Side-chain substitutions in a minibinder designed against D-ribose pyranase

The starting design was a helical minibinder of 94 residues, modelled against a largely helical surface of a bacterial D-ribose pyranase.

Target sequence: MRLPSVIEDIVRLIGHGKAMQLVAEFGGQDLRIPKTDQSDTWAAIEEVIGAEAMKILAAEYGGTEPVYIAMCFKAMKADRNRRMITRYDSLIKEGHTGRGAVSVIVREFRPISYRQVETIINAPTPGPSAMIEQAQLF

Starting design: SGEAEEIRREEEELIALVKEDIDNALELFRQVLESTKDPEKWKEAKIEFLYVVYLWEKQWAAKAKERGWSPEFTRKFNAVIEEAMRRLEELQAQ

Predicted structure:
């Protein structure tokens, strides 16, 4: 059974932008929200969402059981694939061969195979939502 | 000037791309709502949509730091995001 997601509640508390920053940085983790600003964890979260949002989050969840931060597998994978396409185009403009550029991307985005990178970079380059559909194939 | 016209064209192209992608993201969400009645599946789809919107906001902000956007373009982009959120709420109310 999957742990209940509190991200919808966090969206209501601090807005979708700050909530998605938490997903991007801490997704897939059980996050213990500190009660006071005396910890390294407080500083780490504050750096991500800002001081005001951190205070709101701590007021609601500070000192409670850890909260599960949802993971956006499809969207995160689609974003990774978009970044690979952007990186490939940049490497080509810098003078790399196609095979050379793929080799660089394989090393930068590991773990991933050369063949998977080839498939991703040869796909059309639509926005993030269309990449979600493509990412279901890999 | 030529530079100002190029910037305006790029702003309009980005707005069109964002609108198109958000339309597609909402369709993906709608398909989940029709394919299952599992409330956990609905929550997952909503969070995926919110992440798509976040990615566009992140890209927009990064470009703003690099290039700067006109106040008019900033208002247009924010309006697109606000509309996207309203459309999400409308689908959920069905």
């Amino acid at each position: 059974m999957r742990l209940p997601s509190v991200i919808e509640d966090i969206v209501r508390l601090i807005g979708h932008g700050k909530a998605m920053q938490l997903v991007a940085e801490f997704g897939g983790q059980d996050l213990r929200i500190p009660k006071t600003d005396q910890s390294d964890t407080w500083a780490a979260i504050e750096e991500v969402i800002g001081a005001e949002a951190m205070k709101i989050l701590a007021a609601e969840y500070g000192g409670t059981e850890p909260v599960y931060i949802a993971m956006c597998f499809k969207a995160m994978k689609a974003d990774r694939n978009r970044r690979m396409i952007t990186r490939y185009d940049s490497l080509i403009k810098e003078g790399h061969t196609g095979r050379g550029a793929v080799s660089v991307i394989v090393r930068e985005f590991r773990p991933i195979s050369y063949r998977q990178v080839e498939t991703i970079i040869n796909a059309p380059t639509p926005g993030p939502s269309a990449m979600i559909e493509q990412a279901q194939l890999f | 000037s030529g530079e100002a016209e190029e910037i305006r064209r790029e702003e309009e192209e980005l707005i069109a791309l964002v609108k198109e992608d958000i339309d597609n993201a909402l369709e993906l969400f709608r398909q989940v709502l029709e394919s299952t009645k599992d409330p956990e599946k609905w929550k997952e789809a909503k969070i995926e949509f919110l992440y798509v919107v976040y990615l566009w906001e992140k890209q927009w902000a990064a470009k703003a730091k690099e290039r700067g956007w006109s106040p008019e373009f900033t208002r247009k982009f924010n309006a697109v995001i606000e509309e996207a959120m309203r459309r999400l709420e409308e689908l959920q109310a069905q």

Helix 2 of the binder supplied most of the interface. Its Ile47, Leu50, Tyr51 and Tyr54 gathered around target Met20, while Val52, Leu55 and Trp56 lay against target Pro128. Polar contacts linked binder Lys46, Glu57 and Gln59 to target Glu8, His16 and Arg82, respectively. From helix 1, Asp21, Asn24 and Leu28 met target Ser129.

All complexes were predicted, and effects on binding were assessed from the computed interfaces rather than measured. Each mutant was made from, and compared with, the reference, meaning the highest-ranked design up to that point.

(1) L28G, in helix 1, ranked far lower than the starting design. The leucine had rested against target Ser129 and Glu133, and the mutant could not be placed reliably. Glycine removes that packing surface and tends to loosen helices, either of which may have contributed.

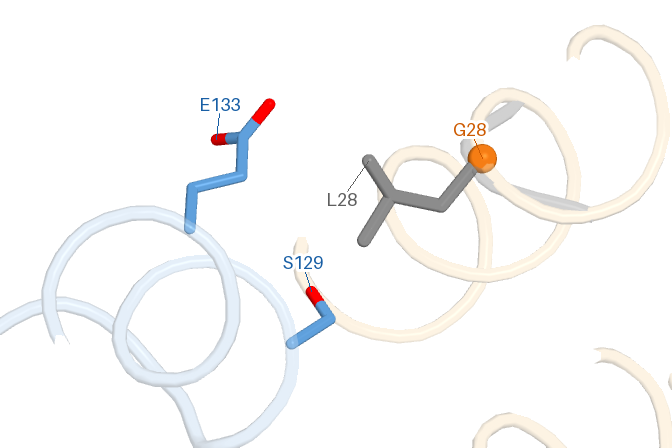
L28G laid onto the earlier design's pose, with the old side chain in gray, the new residue in orange, and target Ser129 and Glu133 in blue. Only one of the repeated predictions is pictured each time, with dashes for its possible hydrogen bonds; the text counts only contacts that most of the models share.

(2) With D21S, also in helix 1, the design ranked lower. Binder Asp21 had contacted target Gly127 and hydrogen-bonded to Ser129. No dependable pose emerged, possibly because the shorter, uncharged serine could not maintain those bonds in this background.

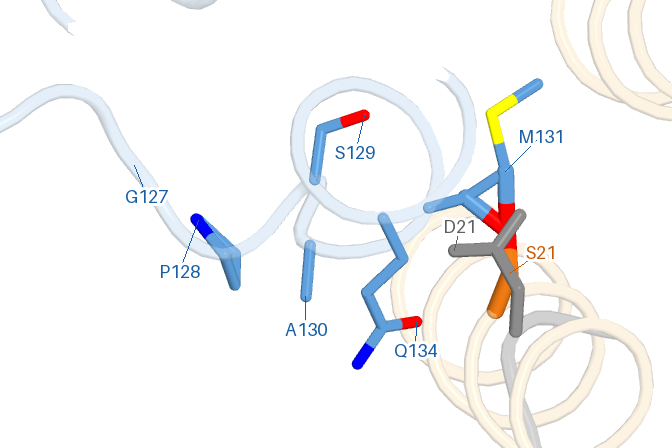
D21S beside target Gly127, Pro128, Ser129 and Ala130.

(3) The helix 2 substitution E48A ranked much lower. The glutamate had lain against target Cys72 and Lys74 and hydrogen-bonded to the backbone of Lys74 and Ala75. A carboxylate suits the exposed amides near the start of a helix, and alanine's inability to replace it may explain why the mutant's placement was uncertain.

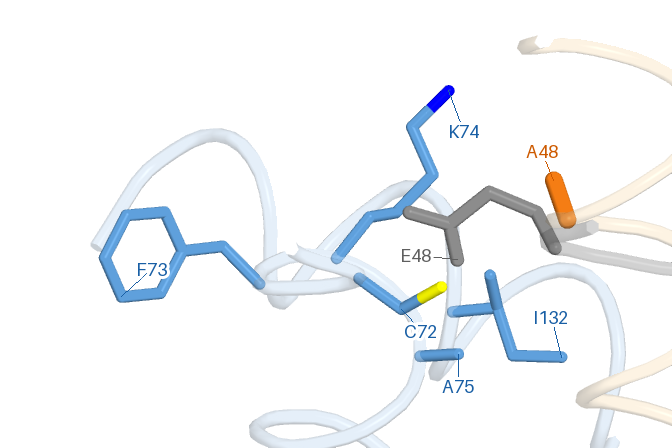
E48A with target Cys72, Phe73, Lys74, Ala75 and Ile132.

(4) L55K fell far below the reference. Binder Leu55, in helix 2, had packed against target Asp79 and Pro128. Although lysine could in principle pair with the aspartate, no convincing complex was predicted, suggesting that nonpolar packing mattered more here than complementary charge.

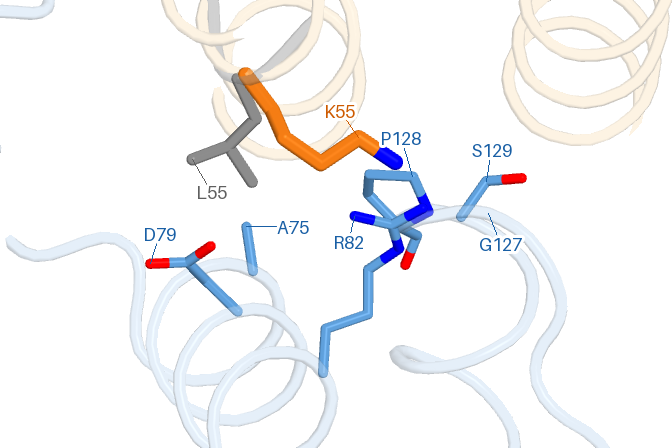
L55K laid onto the earlier design's pose, near target Ala75, Asp79, Arg82 and Pro128.

(5) The E48N mutant ranked lower. Its orientation on the target was unresolved, so new contacts could not be assigned. Asparagine is polar but shorter than glutamate and neutral, which probably made it a poorer partner for the backbone of target Lys74 and Ala75.

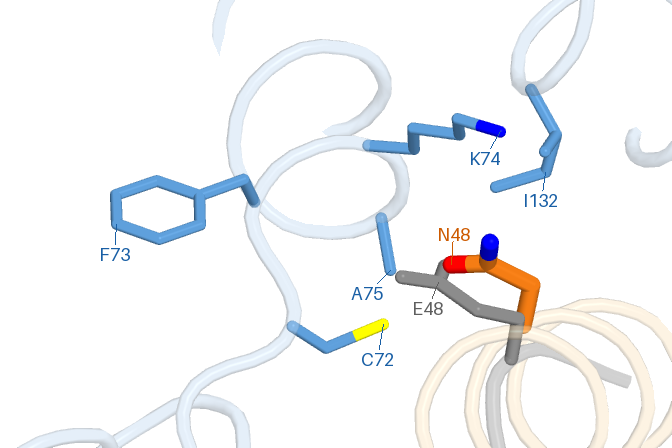
E48N beside target Cys72, Lys74 and Ala75.

(6) The double substitution I47Q/E48N ranked far lower. Binder Ile47 had packed against target Ile7, Met20 and Cys72, and the mutant had no trustworthy pose. Because the decline exceeded that of E48N alone, placing a polar glutamine against this hydrophobic patch appeared to add a penalty.

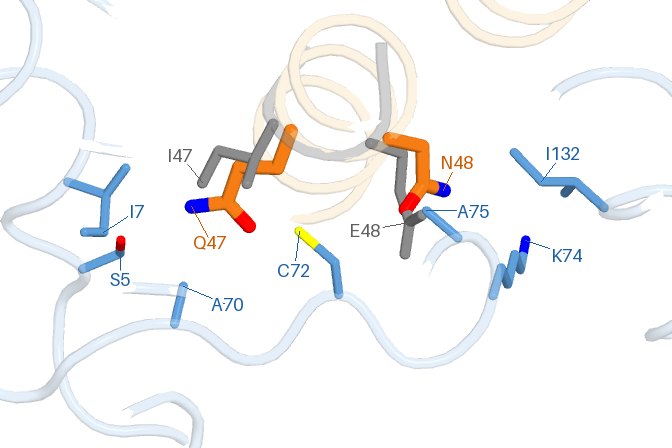
I47Q/E48N laid onto the earlier design's pose, with target Ile7, Cys72, Lys74 and Ala75.

(7) K43S/Y51F, both in helix 2, ranked higher and became the reference. Whereas Lys43 had only grazed target Glu8, serine hydrogen-bonded to target Ser5 and Glu8. Phe51 kept the tyrosine's contacts with target Met20, Val23, Ala24, Cys72, Ala75 and Met76, a nonpolar pocket that may have little use for a hydroxyl. Among other adjustments, binder Leu28 reached target Ile132 and binder Trp56 reached Arg82, while binder Ile47 left Cys72. Neither substitution was examined alone, so the gain belongs to the pair.

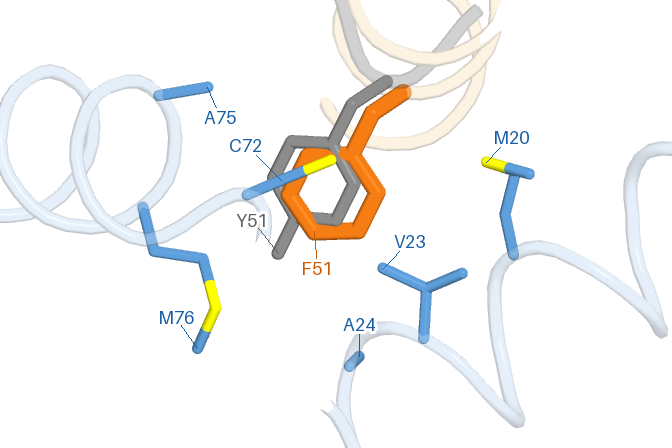
Y51F among target Met20, Val23, Ala24, Cys72, Ala75 and Met76.

(8) A25G raised the ranking and was carried forward. The helix 1 alanine had made no consistent target contact, and glycine only brushed target Ser129, while binder Trp56 lost its contact with target Arg82. These changes do not explain the improvement.

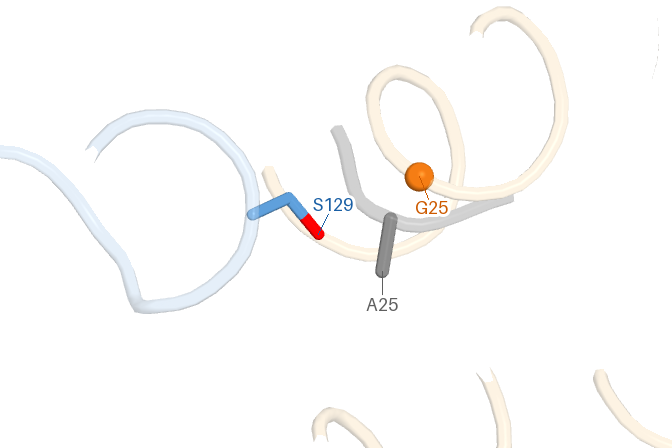
A25G next to target Ser129.

(9) E48D ranked lower than the new reference. In that design, binder Glu48 made only marginal contact with target Lys74 and Ile132. Aspartate formed a salt bridge with target Lys77, but the binder shifted and its Trp56 came away from target Pro128. The new ion pair apparently did not compensate for the rearrangement.

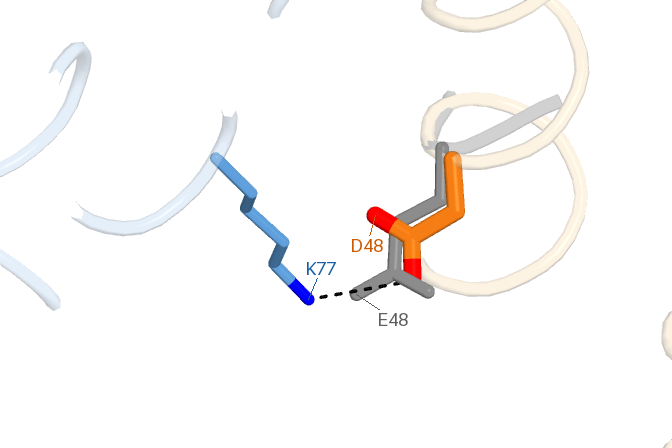
E48D and target Lys77, with the old binder laid onto the new pose.

(10) A far lower rank followed F51V/Y54F. Binder Phe51 had filled the nonpolar pocket, and Tyr54 had lain against target Met20 and Gln21; the mutant could not be positioned with confidence. Valine probably underfilled the pocket, although its effect cannot be separated from the loss of the Tyr54 hydroxyl.

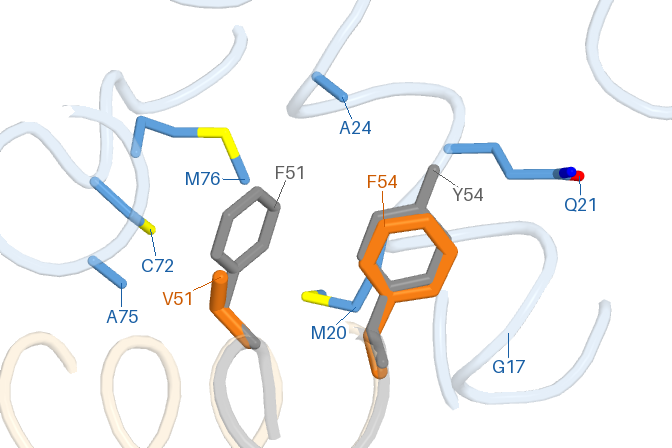
F51V/Y54F with target Met20, Gln21, Ala24, Cys72, Ala75 and Met76.

(11) V53I left the ranking essentially unchanged and was not retained. Both side chains packed against target His16 from helix 2, so the extra carbon seemed to be tolerated without adding anything useful.

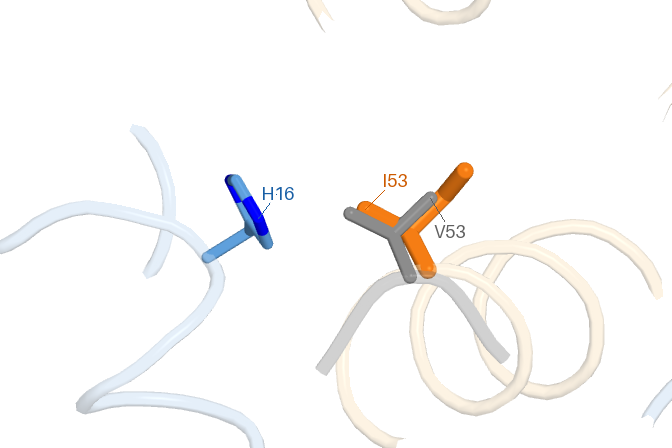
V53I against target His16.

(12) D21S, now made alongside the retained A25G/K43S/Y51F, ranked about level with the reference and was not adopted. Serine lost the aspartate's contacts with target Gly127 and Ser129, and the binder moved, separating its Trp56 from target Pro128. Binder Asn24, Leu50 and Val52 gained packing against target Met131, His16 and Ala75, respectively. These gains may have offset the losses, and the contrast with mutant 2 suggests that the cost of this substitution depended on its background.

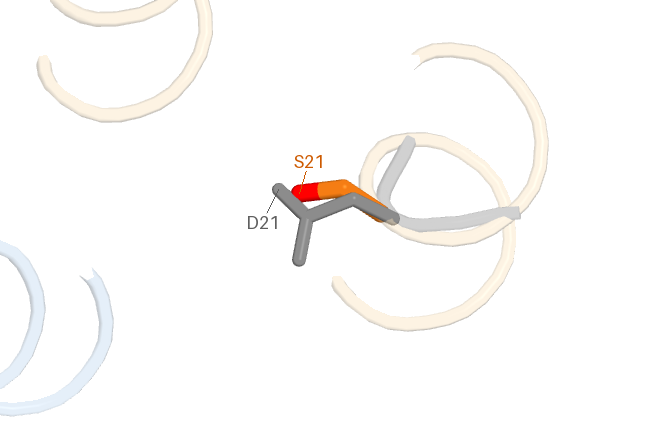
D21S, with the old binder laid onto the new pose.

(13) L50I ranked far higher and became the reference. Leucine had packed against target Met20, whereas isoleucine contacted both His16 and Met20. Elsewhere, binder Asp21 and Glu48 gained hydrogen bonds to the backbone of target Ala130 and Lys74, respectively, and binder Leu28 settled against target Ser129. Since the two side chains are isomers, the benefit probably came from shape, with the different branching allowing helices 1 and 2 to seat better.

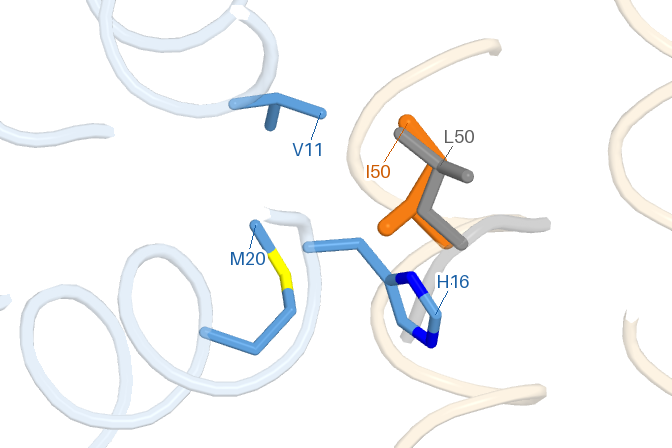
L50I with target Val11, His16 and Met20.

(14) I50F lowered the ranking. Phenylalanine kept the contact with target Met20 but exchanged His16 for Val11. Together with the leucine result, this suggested that the site rewarded isoleucine's particular fit more than hydrophobic bulk.

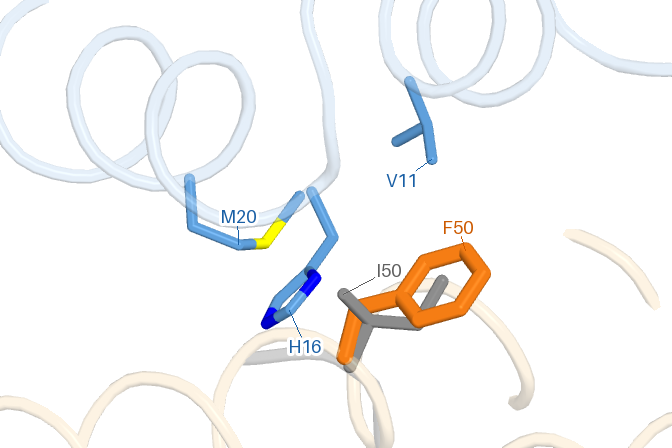
I50F near target Val11, His16 and Met20.

(15) The L55R mutant ranked far below the reference. Leucine had contacted target Ala75, Asp79 and Pro128, whereas arginine kept only Asp79, with which it formed a salt bridge. Binder Asp21, Leu28 and Ile47 also lost their respective contacts with target Ala130, Glu133 and Met20. As with lysine, a long charged side chain seemed a poor exchange for compact nonpolar packing.

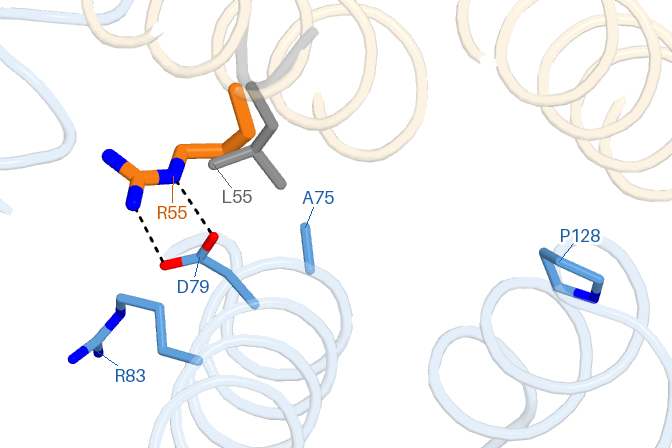
L55R with target Ala75, Asp79, Arg83 and Pro128.

(16) S43N ranked much lower. Serine's hydrogen bond to target Glu8 gave way to one between asparagine and target Ser5, and binder Leu28 parted from target Ser129. A small hydroxyl side chain may match the spacing to Glu8 better than a larger amide does.

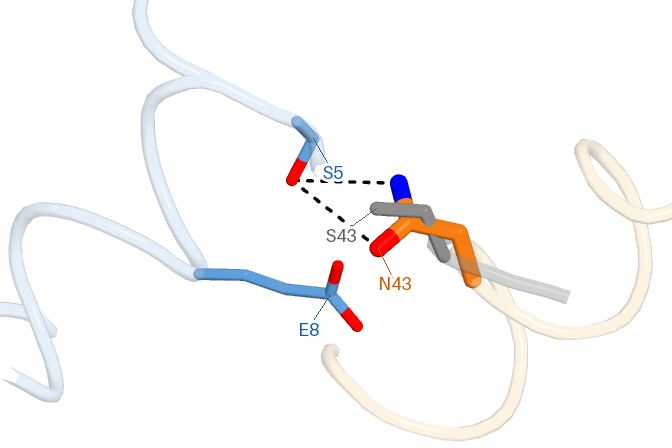
S43N beside target Ser5 and Glu8.

(17) E48D, repeated in the reference containing Ile50, ranked far lower. Here glutamate had packed against target Cys72 and Lys74 and bonded to the backbone of Lys74 and Ala75, whereas aspartate merely skimmed Cys72, Lys74 and Ile132. Binder Asp21 also lost target Ala130, and binder Leu28 lost Ser129. With the charge preserved, inadequate reach was the likely cause.

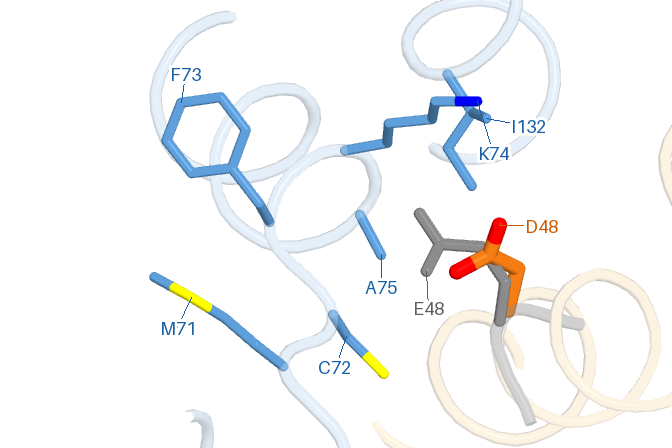
E48D with target Cys72, Lys74, Ala75 and Ile132.

(18) I81Q, in helix 3, sent the design far down the ranking. Isoleucine had scarcely met target His16, and glutamine made no persistent target contact. Binder Glu48 gained a salt bridge to target Lys74, and binder Ile47 and Phe51 gained packing, but binder Asp21, Leu28 and Glu48 lost contacts with target Ala130, Ser129 and Cys72, respectively. The direct contacts do not account for so large a decline; the polar side chain may have disturbed the binder's own core.

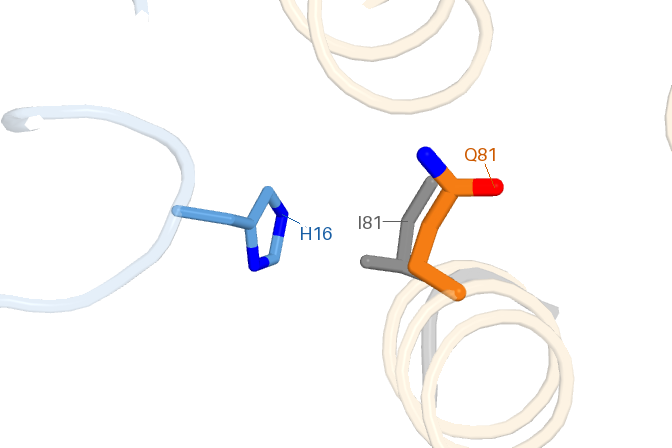
I81Q near target His16.

The best design overall was mutant 13, which carried A25G/K43S/L50I/Y51F. It ranked far higher than the starting design, and its interface was predicted with confidence.

Final design: SGEAEEIRREEEELIALVKEDIDNGLELFRQVLESTKDPEKWSEAKIEFIFVVYLWEKQWAAKAKERGWSPEFTRKFNAVIEEAMRRLEELQAQ

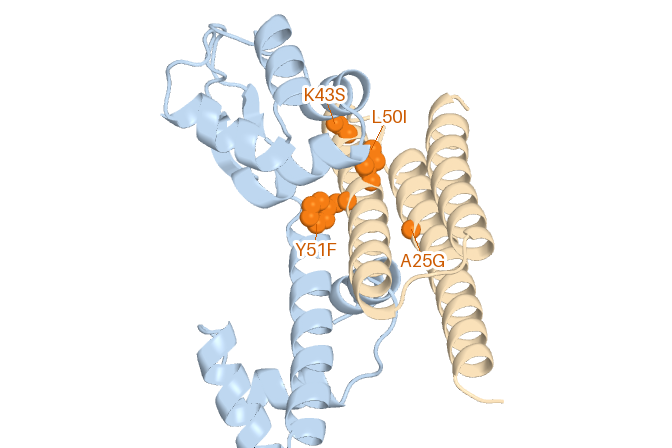
The final complex, with the target in pale blue, the binder in pale orange, and side chains that differ from the start as orange spheres.

Taken together, the predictions favored a closely fitted nonpolar face on binder helix 2. This comprised Ile47 against target Ile7 and Met20, isoleucine rather than leucine or phenylalanine at position 50 against His16 and Met20, an aromatic ring at 51 in the pocket lined by Met20 and Met76, and leucine at 55 against Ala75, Asp79 and Pro128. Polar positions appeared to need the appropriate length, with glutamate at 48 reaching the backbone of target Lys74 and Ala75, and serine at 43 meeting target Glu8. On helix 1, the predictions favored Leu28 against target Ser129, Ile132 and Glu133, and glycine at 25 for reasons the contacts left unclear, while Asp21 mattered in only one of the two backgrounds examined.

The predictions disfavored shortening binder Glu48, removing the Leu28 side chain, placing asparagine at 43 or a positive charge at 55, and introducing glutamine at 81 or, probably, at 47. Every mutant that gained a salt bridge also lost packing and ranked lower, so preserving the fit appeared more valuable for predicted binding than adding charge pairs.